Engineer: The target is the ParE toxin of the parDE type II toxin-antitoxin system from Sphingobacteriaceae: MEIVVRFHPSVLLYLNELVDVLFYENYFSIRESAIDYVTRLIDTVERKIGKAQYHIAPKVIAHRGSWFIHFNISQKTTWYFLFEKSGNHYLITYVFNNYSKEAQNLNL

The starting nanobody, numbered sequentially like the target, is: EVQLVESGGGLVQPGGSLTLSCAASGSISNLYEVAWYRQAPGKKRELVAGIKGYGSTDYMDSVKGRFTISRDNAKNSVYLQMNSLRAEDTAVYYCAAKTIETPYSPGYWGQGTLVTVSS

Backbone model:
């Protein structure tokens, strides 16, 4: 089964800026480690989205995407990716983690 | 702006080895993947090997077990070790990079380095 995954430019911008946040806030001592972390986020979404259990987005955030998946990587941080799907095509439309206001408002 | 400079090409006999180097310089972009492509005369450019974060690698089938891609972050360089070279490996080899912001096609290309495998 072949799926196609695309990230909305706003999500790619967020992920690109996340590298700077991770490095300058001292989550990683070298920038390449922050890049590797964000690269792993992208690859994990692509690997999991056709296989993982995903959920209907609650009404309060449904304007950001109809569905979401979530996962952890190497930390206590849970990442949430909202998406739209049509056949075997997936568009990632929004991203946040468990420390964000979105997660608190959604009791996640 | 990222500039990519390849080196290490040359003439080698079948069964020989070469190491290609790709040095990145200029403005720092958040590189998602650095890859080697090759183009033989009259053929389409094809992906040979790529490397992502954590050293995650991928190879075209015909080079698996013979070629090894690696990254040295301290030198801001990516290498392609080519062993057991064959005539069909003759091509211009290009280093290319994708960024996190534009991850679906390379935004940066080197000028290429010629590898000729001939007896």
């Amino acid at each position: 089964m072949e799926i196609v995954v695309r990230f909305h430019p706003s999500v790619l911008l967020y992920l690109n800026e996340l590298v700077d946040v991770l490095f300058y806030e001292n989550y990683f001592s070298i920038r390449e480690s922050a890049i590797d972390y964000v690269t792993r986020l992208i690859d994990t979404v692509e690997r999991k989205i056709g296989k993982a259990q995903y959920h209907i987005a609650p009404k309060v955030i449904a304007h950001r995407g109809s569905w979401f998946i979530h996962f952890n990587i190497s930390q206590k941080t849970t990442w949430y990716f909202l998406f739209e799907k049509s056949g075997n095509h997936y568009l990632i439309t929004y991203v946040f983690n468990n420390y964000s206001k979105e997660a608190q408002n959604l009791n996640l | 702006e990222v500039q990519l400079v390849e080196s290490g090409g040359g003439l080698v006999q079948p069964g020989g080895s070469l190491t290609l180097s790709c040095a990145a310089s200029g403005s720092i972009s958040n590189l998602y993947e650095v890859a080697w492509y090759r183009q033989a005369p009259g053929k389409k450019r094809e992906l040979v090997a790529g490397i992502k974060g954590y050293g995650s690698t991928d190879y075209m089938d015909s080079v698996k077990g013979r070629f090894t891609i690696s990254r040295d972050n301290a030198k801001n360089s990516v290498y392609l070790q080519m062993n057991s070279l064959r005539a069909e490996d003759t091509a211009v080899y290009y280093c290319a990079a994708k960024t996190i912001e534009t991850p679906y096609s390379p935004g940066y290309w080197g000028q290429g380095t010629l590898v000729t495998v001939s007896s």

Analyst: All structures and effects here come from computation, not experiment.

Engineer: Is the binder mutation Tyr32→Arg, in CDR1, beneficial, detrimental or neutral?

Analyst: Detrimental in the prediction, so the starting design remains our template. Tyr32 lies against the target's Thr39, Ile42 and Asp43 and hydrogen-bonds to Asp43. Arginine could in principle pair with that acid, but the mutant cannot be placed reliably, suggesting that charge is no substitute for the ring.

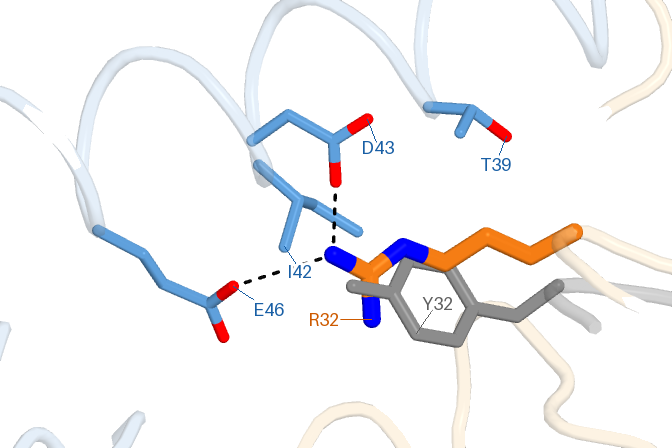
Tyr32→Arg, with the old side chain gray, the new one orange, and target residues Thr39, Ile42, Asp43 and Glu46 blue. The close-ups each come from a single predicted structure, whose polar contacts are dashed; the text counts only contacts that most of the models share.

Engineer: Should I prioritize Asn30→Asp with Tyr32→Lys, both in CDR1?

Analyst: No, predicted binding falls sharply. The template's Asn30 hydrogen-bonds to the target's Asn16 and Arg31 and touches Val19 and Ile35. No dependable binding mode emerges for the mutant. Losing the amide donor, the ring or both could be responsible.

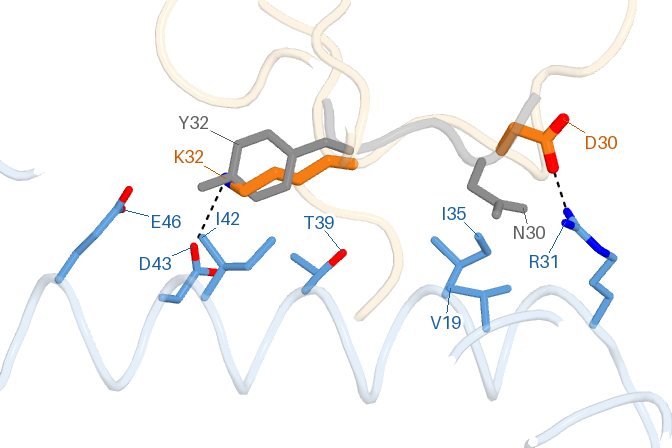
Asn30→Asp and Tyr32→Lys, with target residues including Arg31, Ile35, Ile42 and Asp43.

Engineer: How would you characterise Gly53→Lys in CDR2 with Glu101→Met in CDR3?

Analyst: Very unfavourable: modelled binding suffers, and the docking is uncertain. Gly53 only grazes the target's Asp36 and Thr39, while Glu101 rests against its Leu13 and Asn16. Lysine may not fit where glycine sits, but this pair cannot separate the two effects.

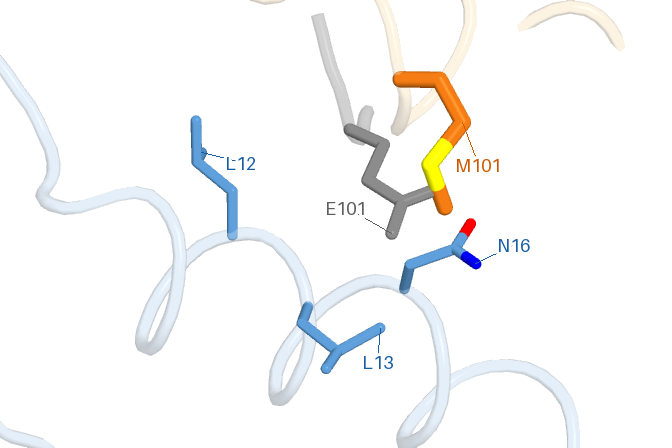
Glu101→Met overlaid on the template's pose, with target Leu12, Leu13 and Asn16.

Engineer: Does Lys52→His in CDR2 with Tyr104→Ile in CDR3 improve recognition?

Analyst: No, predicted recognition is far worse, with no trustworthy pose. Lys52 forms a salt bridge with the target's Asp43, which a mostly neutral histidine would probably lose. Tyr104 contacts the target's Arg6 and hydrogen-bonds to the Phe7 backbone, so that patch may suffer too.

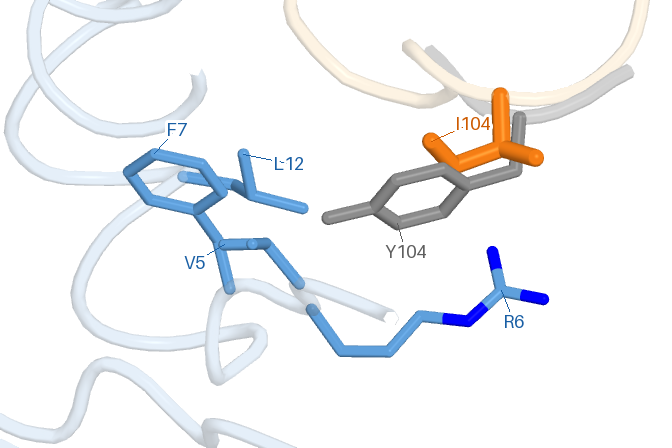
Tyr104→Ile overlaid on the template's pose, near target Arg6 and Phe7.

Engineer: Which label fits Pro103→Glu in CDR3?

Analyst: Strongly detrimental, as computed. Pro103 sits against the target's Leu12. The mutant's placement is unresolved, but I infer that a carboxylate suits this largely hydrophobic spot poorly.

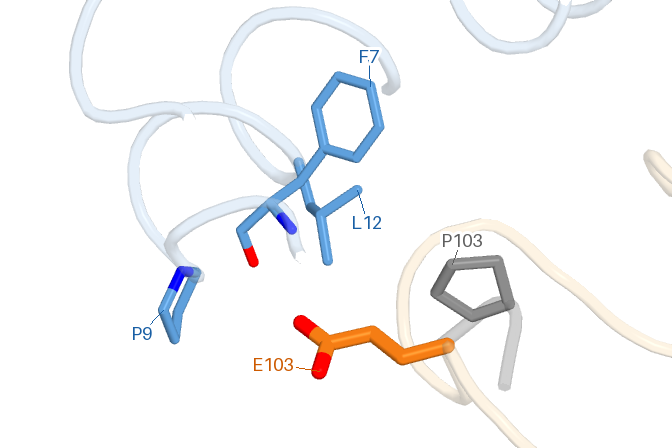
Pro103→Glu overlaid on the template's pose, with target Phe7, Pro9 and Leu12.

Engineer: Is Tyr54→Asp with Ser56→Arg, both in CDR2, worth prioritizing?

Analyst: No, expected binding drops steeply, and no clear pose emerges. Tyr54 leans on the target's Asp36 and Arg40, whereas Ser56 has no consistent partner. Replacing a broad ring with an acid beside Asp36 is a plausible cause, though untested alone.

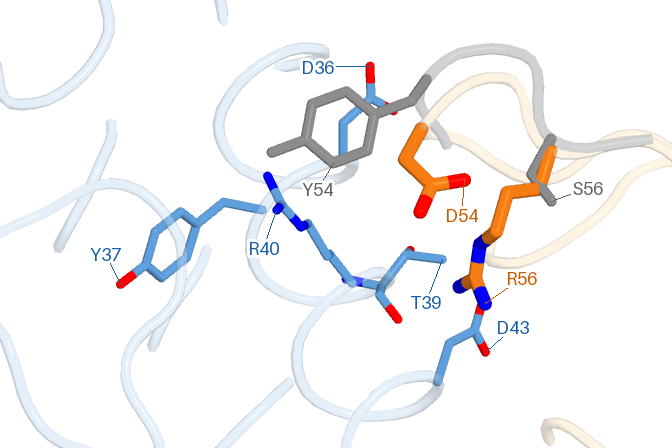
Tyr54→Asp and Ser56→Arg overlaid on the template's pose, near target Asp36, Arg40 and Asp43.

Engineer: What is the effect of Tyr54→Asp with Glu101→Phe?

Analyst: Very unfavourable for predicted binding. The same acid replaces the ring, and a rigid aromatic replaces a flexible side chain near the target's Leu13 and Asn16. The complex is too uncertain to show which matters more.

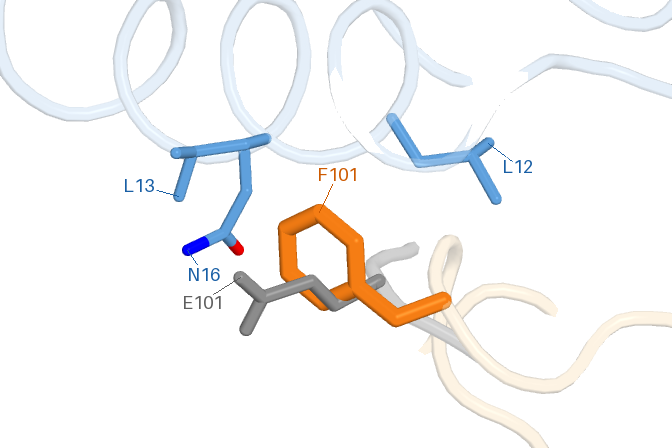
Glu101→Phe overlaid on the template's pose, with target Leu12, Leu13 and Asn16.

Engineer: Do Tyr54→Trp and Tyr104→Leu confer better recognition?

Analyst: No, modelled recognition worsens greatly. Tryptophan might crowd the target helix around Asp36 and Arg40, and leucine might suit its Arg6 poorly. Without a reliable structure, both ideas remain conjecture.

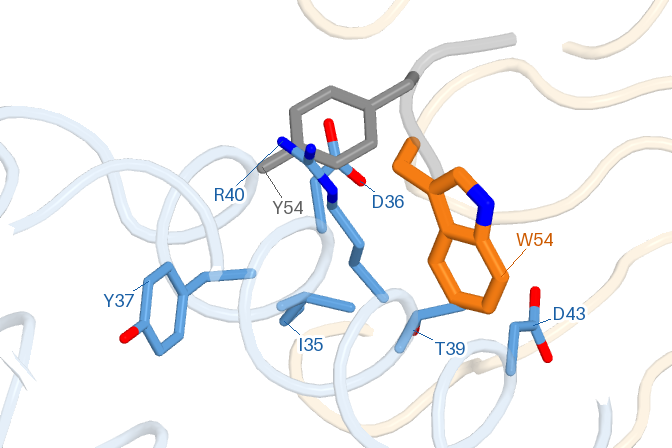
Tyr54→Trp overlaid on the template's pose, near target Asp36, Thr39 and Arg40.

Engineer: How would you label Pro103→Tyr with Tyr104→Asn?

Analyst: Strongly beneficial in the prediction, and this mutant becomes the template. Where proline meets only the target's Leu12, Tyr103 also reaches Phe7, Ile42 and Glu46, hydrogen-bonding to the last. Asn104 preserves the Arg6 contact and the bond to the Phe7 backbone.

The binder's Tyr32 and Lys52 now engage Glu46 too, although its Asn30 lets go of the target's Asn16 and Val19. Fuller coverage of the hydrophobic patch may help, but either mutation could contribute.

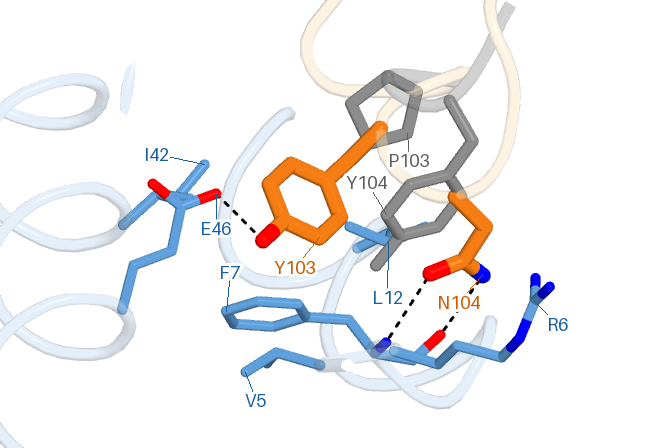
Pro103→Tyr and Tyr104→Asn, with target Arg6, Phe7, Leu12, Ile42 and Glu46.

Engineer: Should Ser29→Leu in CDR1 with Tyr103→Lys be a priority?

Analyst: Not particularly; predicted binding is about the same, so the template stays. Leu29 touches the target's Glu32 just as serine does. Lys103 keeps the contacts with Phe7, Leu12 and Ile42, presumably through its hydrocarbon stem, and forms a salt bridge with Glu46. The binder's Tyr32 and Lys52 lose their bonds to that acid, which may offset any gain.

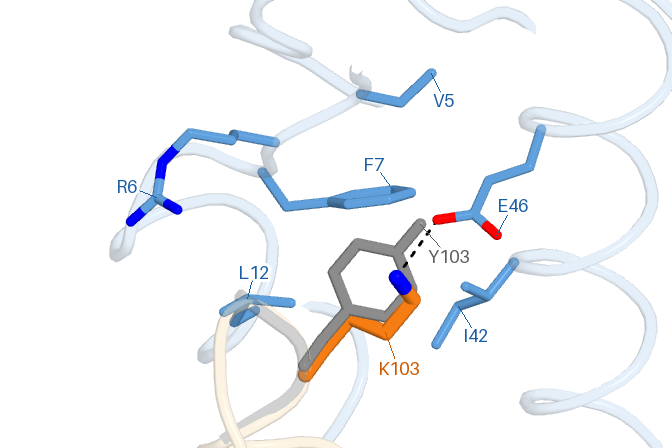
Tyr103→Lys, with target Phe7, Leu12, Ile42 and Glu46.

Engineer: Characterise Ser56→Arg together with Glu101→Met.

Analyst: Favourable: computed binding improves, and both join the template. Serine only brushes the target's Asp43, but Arg56 forms a salt bridge with it, despite the target's positive Arg47 nearby. Met101 trades glutamate's hydrogen bond to Asn16 for a position across Leu12, Leu13 and Asn16, which plausibly suits a flexible nonpolar chain.

Both mutations appear in earlier, poorer pairs, so their partners or the older template probably account for those losses.

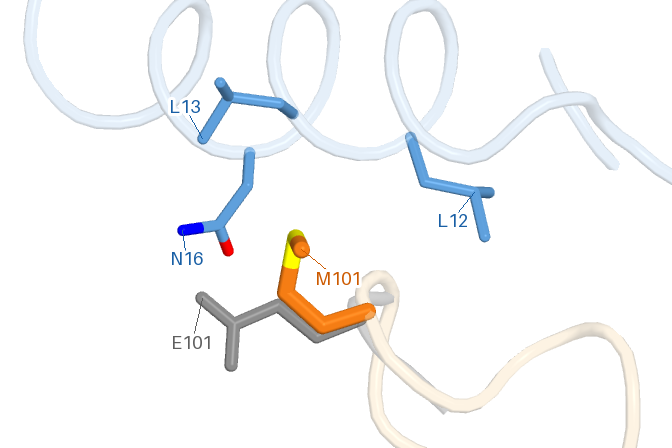
Glu101→Met, with target Leu12, Leu13 and Asn16.

Engineer: Does Asn104→Tyr improve recognition?

Analyst: No, predicted recognition is much worse. Both residues touch the target's Arg6 and bond to the Phe7 backbone, so local contacts don't explain it. Elsewhere, the binder's Tyr32 loses its bond to Glu46 and its Asn30 leaves Ile35, hinting that the larger ring shifts the fit. In this template, asparagine itself matters.

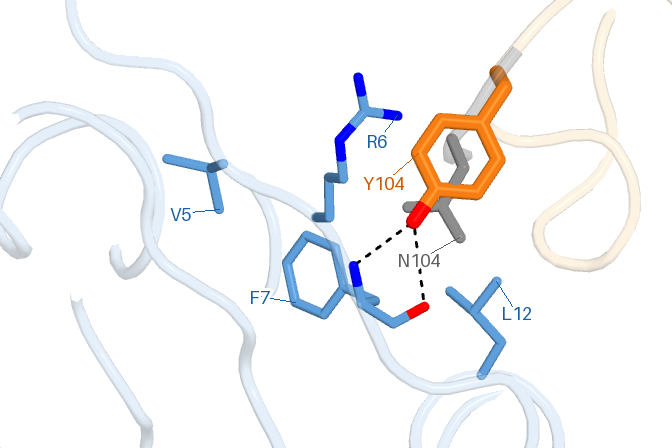
Asn104→Tyr, with target Val5, Arg6, Phe7 and Leu12.

Engineer: Choose a label for Tyr103→Val.

Analyst: Beneficial, as modelled, and Val103 enters the template. It gives up the hydrogen bond to the target's Glu46 yet still meets Phe7, Leu12 and Ile42, while the binder's Tyr32 gains contact with Asp43. Nonpolar contact seems to be what counts here, and a compact side chain may supply it with less crowding.

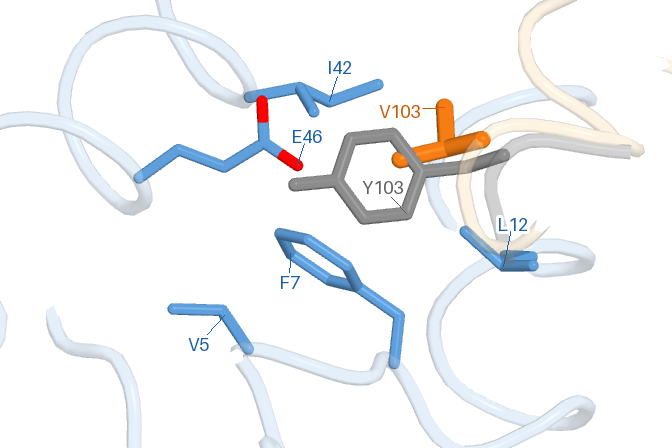
Tyr103→Val, with target Phe7, Leu12, Ile42 and Glu46.

Engineer: Would you prioritize Asn30→Asp with Tyr54→Asp?

Analyst: No, predicted binding falls. Asp30 retains the contact with the target's Ile35. The visible loss is at 54, where tyrosine now spans the target's Asp36, Thr39, Arg40 and Asp43 and hydrogen-bonds to Asp43, while aspartate scarcely reaches Asp36 and Arg40. That makes it the likelier cause.

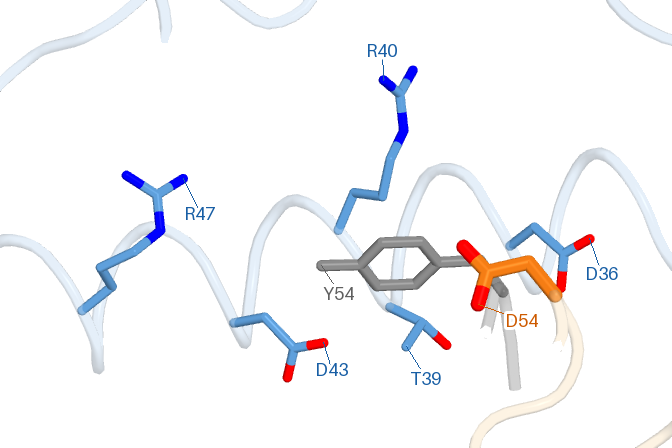
Tyr54→Asp, with target Asp36, Thr39, Arg40 and Asp43.

Engineer: How do Tyr32→Leu and Asn104→His affect binding?

Analyst: Very unfavourably, by the prediction. Leu32 keeps only the target's Thr39, losing Ile42 and tyrosine's hydrogen bonds to Glu46 and the Asp43 backbone. The binder's Lys52 also loses its salt bridge. His104 maintains asparagine's contacts, so suspicion falls mainly on leucine, though contacts alone have proved a poor guide at 104.

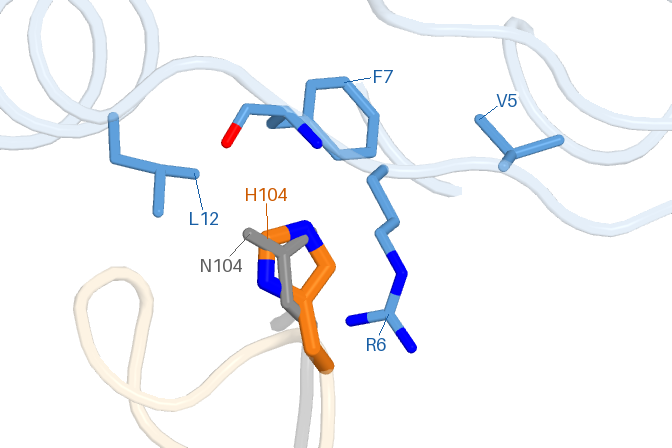
Asn104→His, with target Val5, Arg6, Phe7 and Leu12.

Engineer: Is recognition improved by Tyr32→Trp with Val103→Tyr?

Analyst: No, it is predicted to worsen greatly. Trp32 still touches the target's Thr39 and Ile42 but makes neither of tyrosine's hydrogen bonds, suggesting that a ring alone is insufficient. Tyr103 regains its bond to Glu46, but it already ranks below valine, so both mutations may cost something.

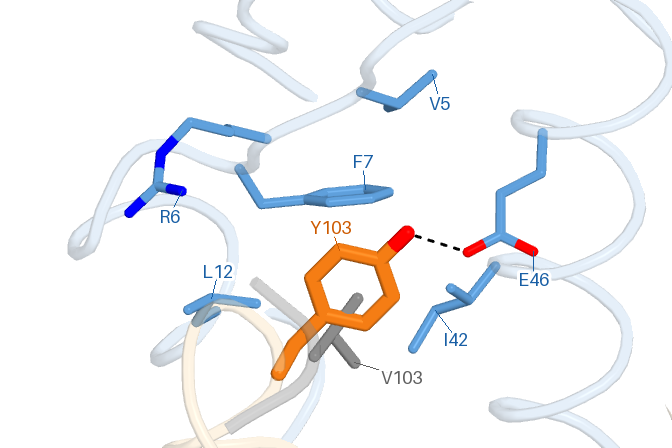
Val103→Tyr, with target Phe7, Leu12, Ile42 and Glu46.

Engineer: Which design ranks highest overall?

Analyst: The template carrying Ser56→Arg, Glu101→Met, Pro103→Val and Tyr104→Asn, predicted to bind far better than the start: EVQLVESGGGLVQPGGSLTLSCAASGSISNLYEVAWYRQAPGKKRELVAGIKGYGRTDYMDSVKGRFTISRDNAKNSVYLQMNSLRAEDTAVYYCAAKTIMTVNSPGYWGQGTLVTVSS

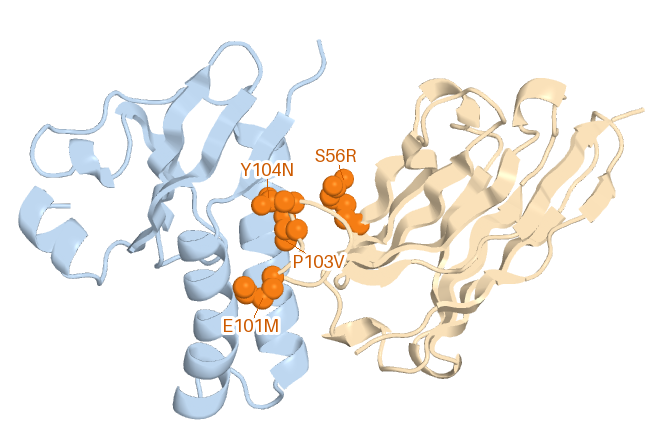
The whole final complex, with the target pale blue, the binder pale orange and side chains that differ from the start as orange spheres.

Engineer: What does this target want from a binder?

Analyst: Along the target helix bearing Asp36, Asp43 and Glu46, the predictions favor binder tyrosines at 32 and 54, which combine broad contact with hydrogen bonds, and positive Lys52 and Arg56 facing Asp43. On the nonpolar surface around the target's Phe7, Leu12, Leu13, Leu15 and Ile42, they favor a hydrophobic CDR3 with Ile100, flexible Met101 and compact Val103. Beside the target strand at Arg6 and Phe7, they prefer small, polar Asn104. Arg56 and Met101 are supported only as a pair, and Ile100 only by its contacts.

The predictions argue against arginine at 32, glutamate at 103 and, in the later template, tyrosine at 104. Paired mutants also caution against other replacements for Tyr32, aspartate or tryptophan at 54, histidine at 52 and lysine at 53.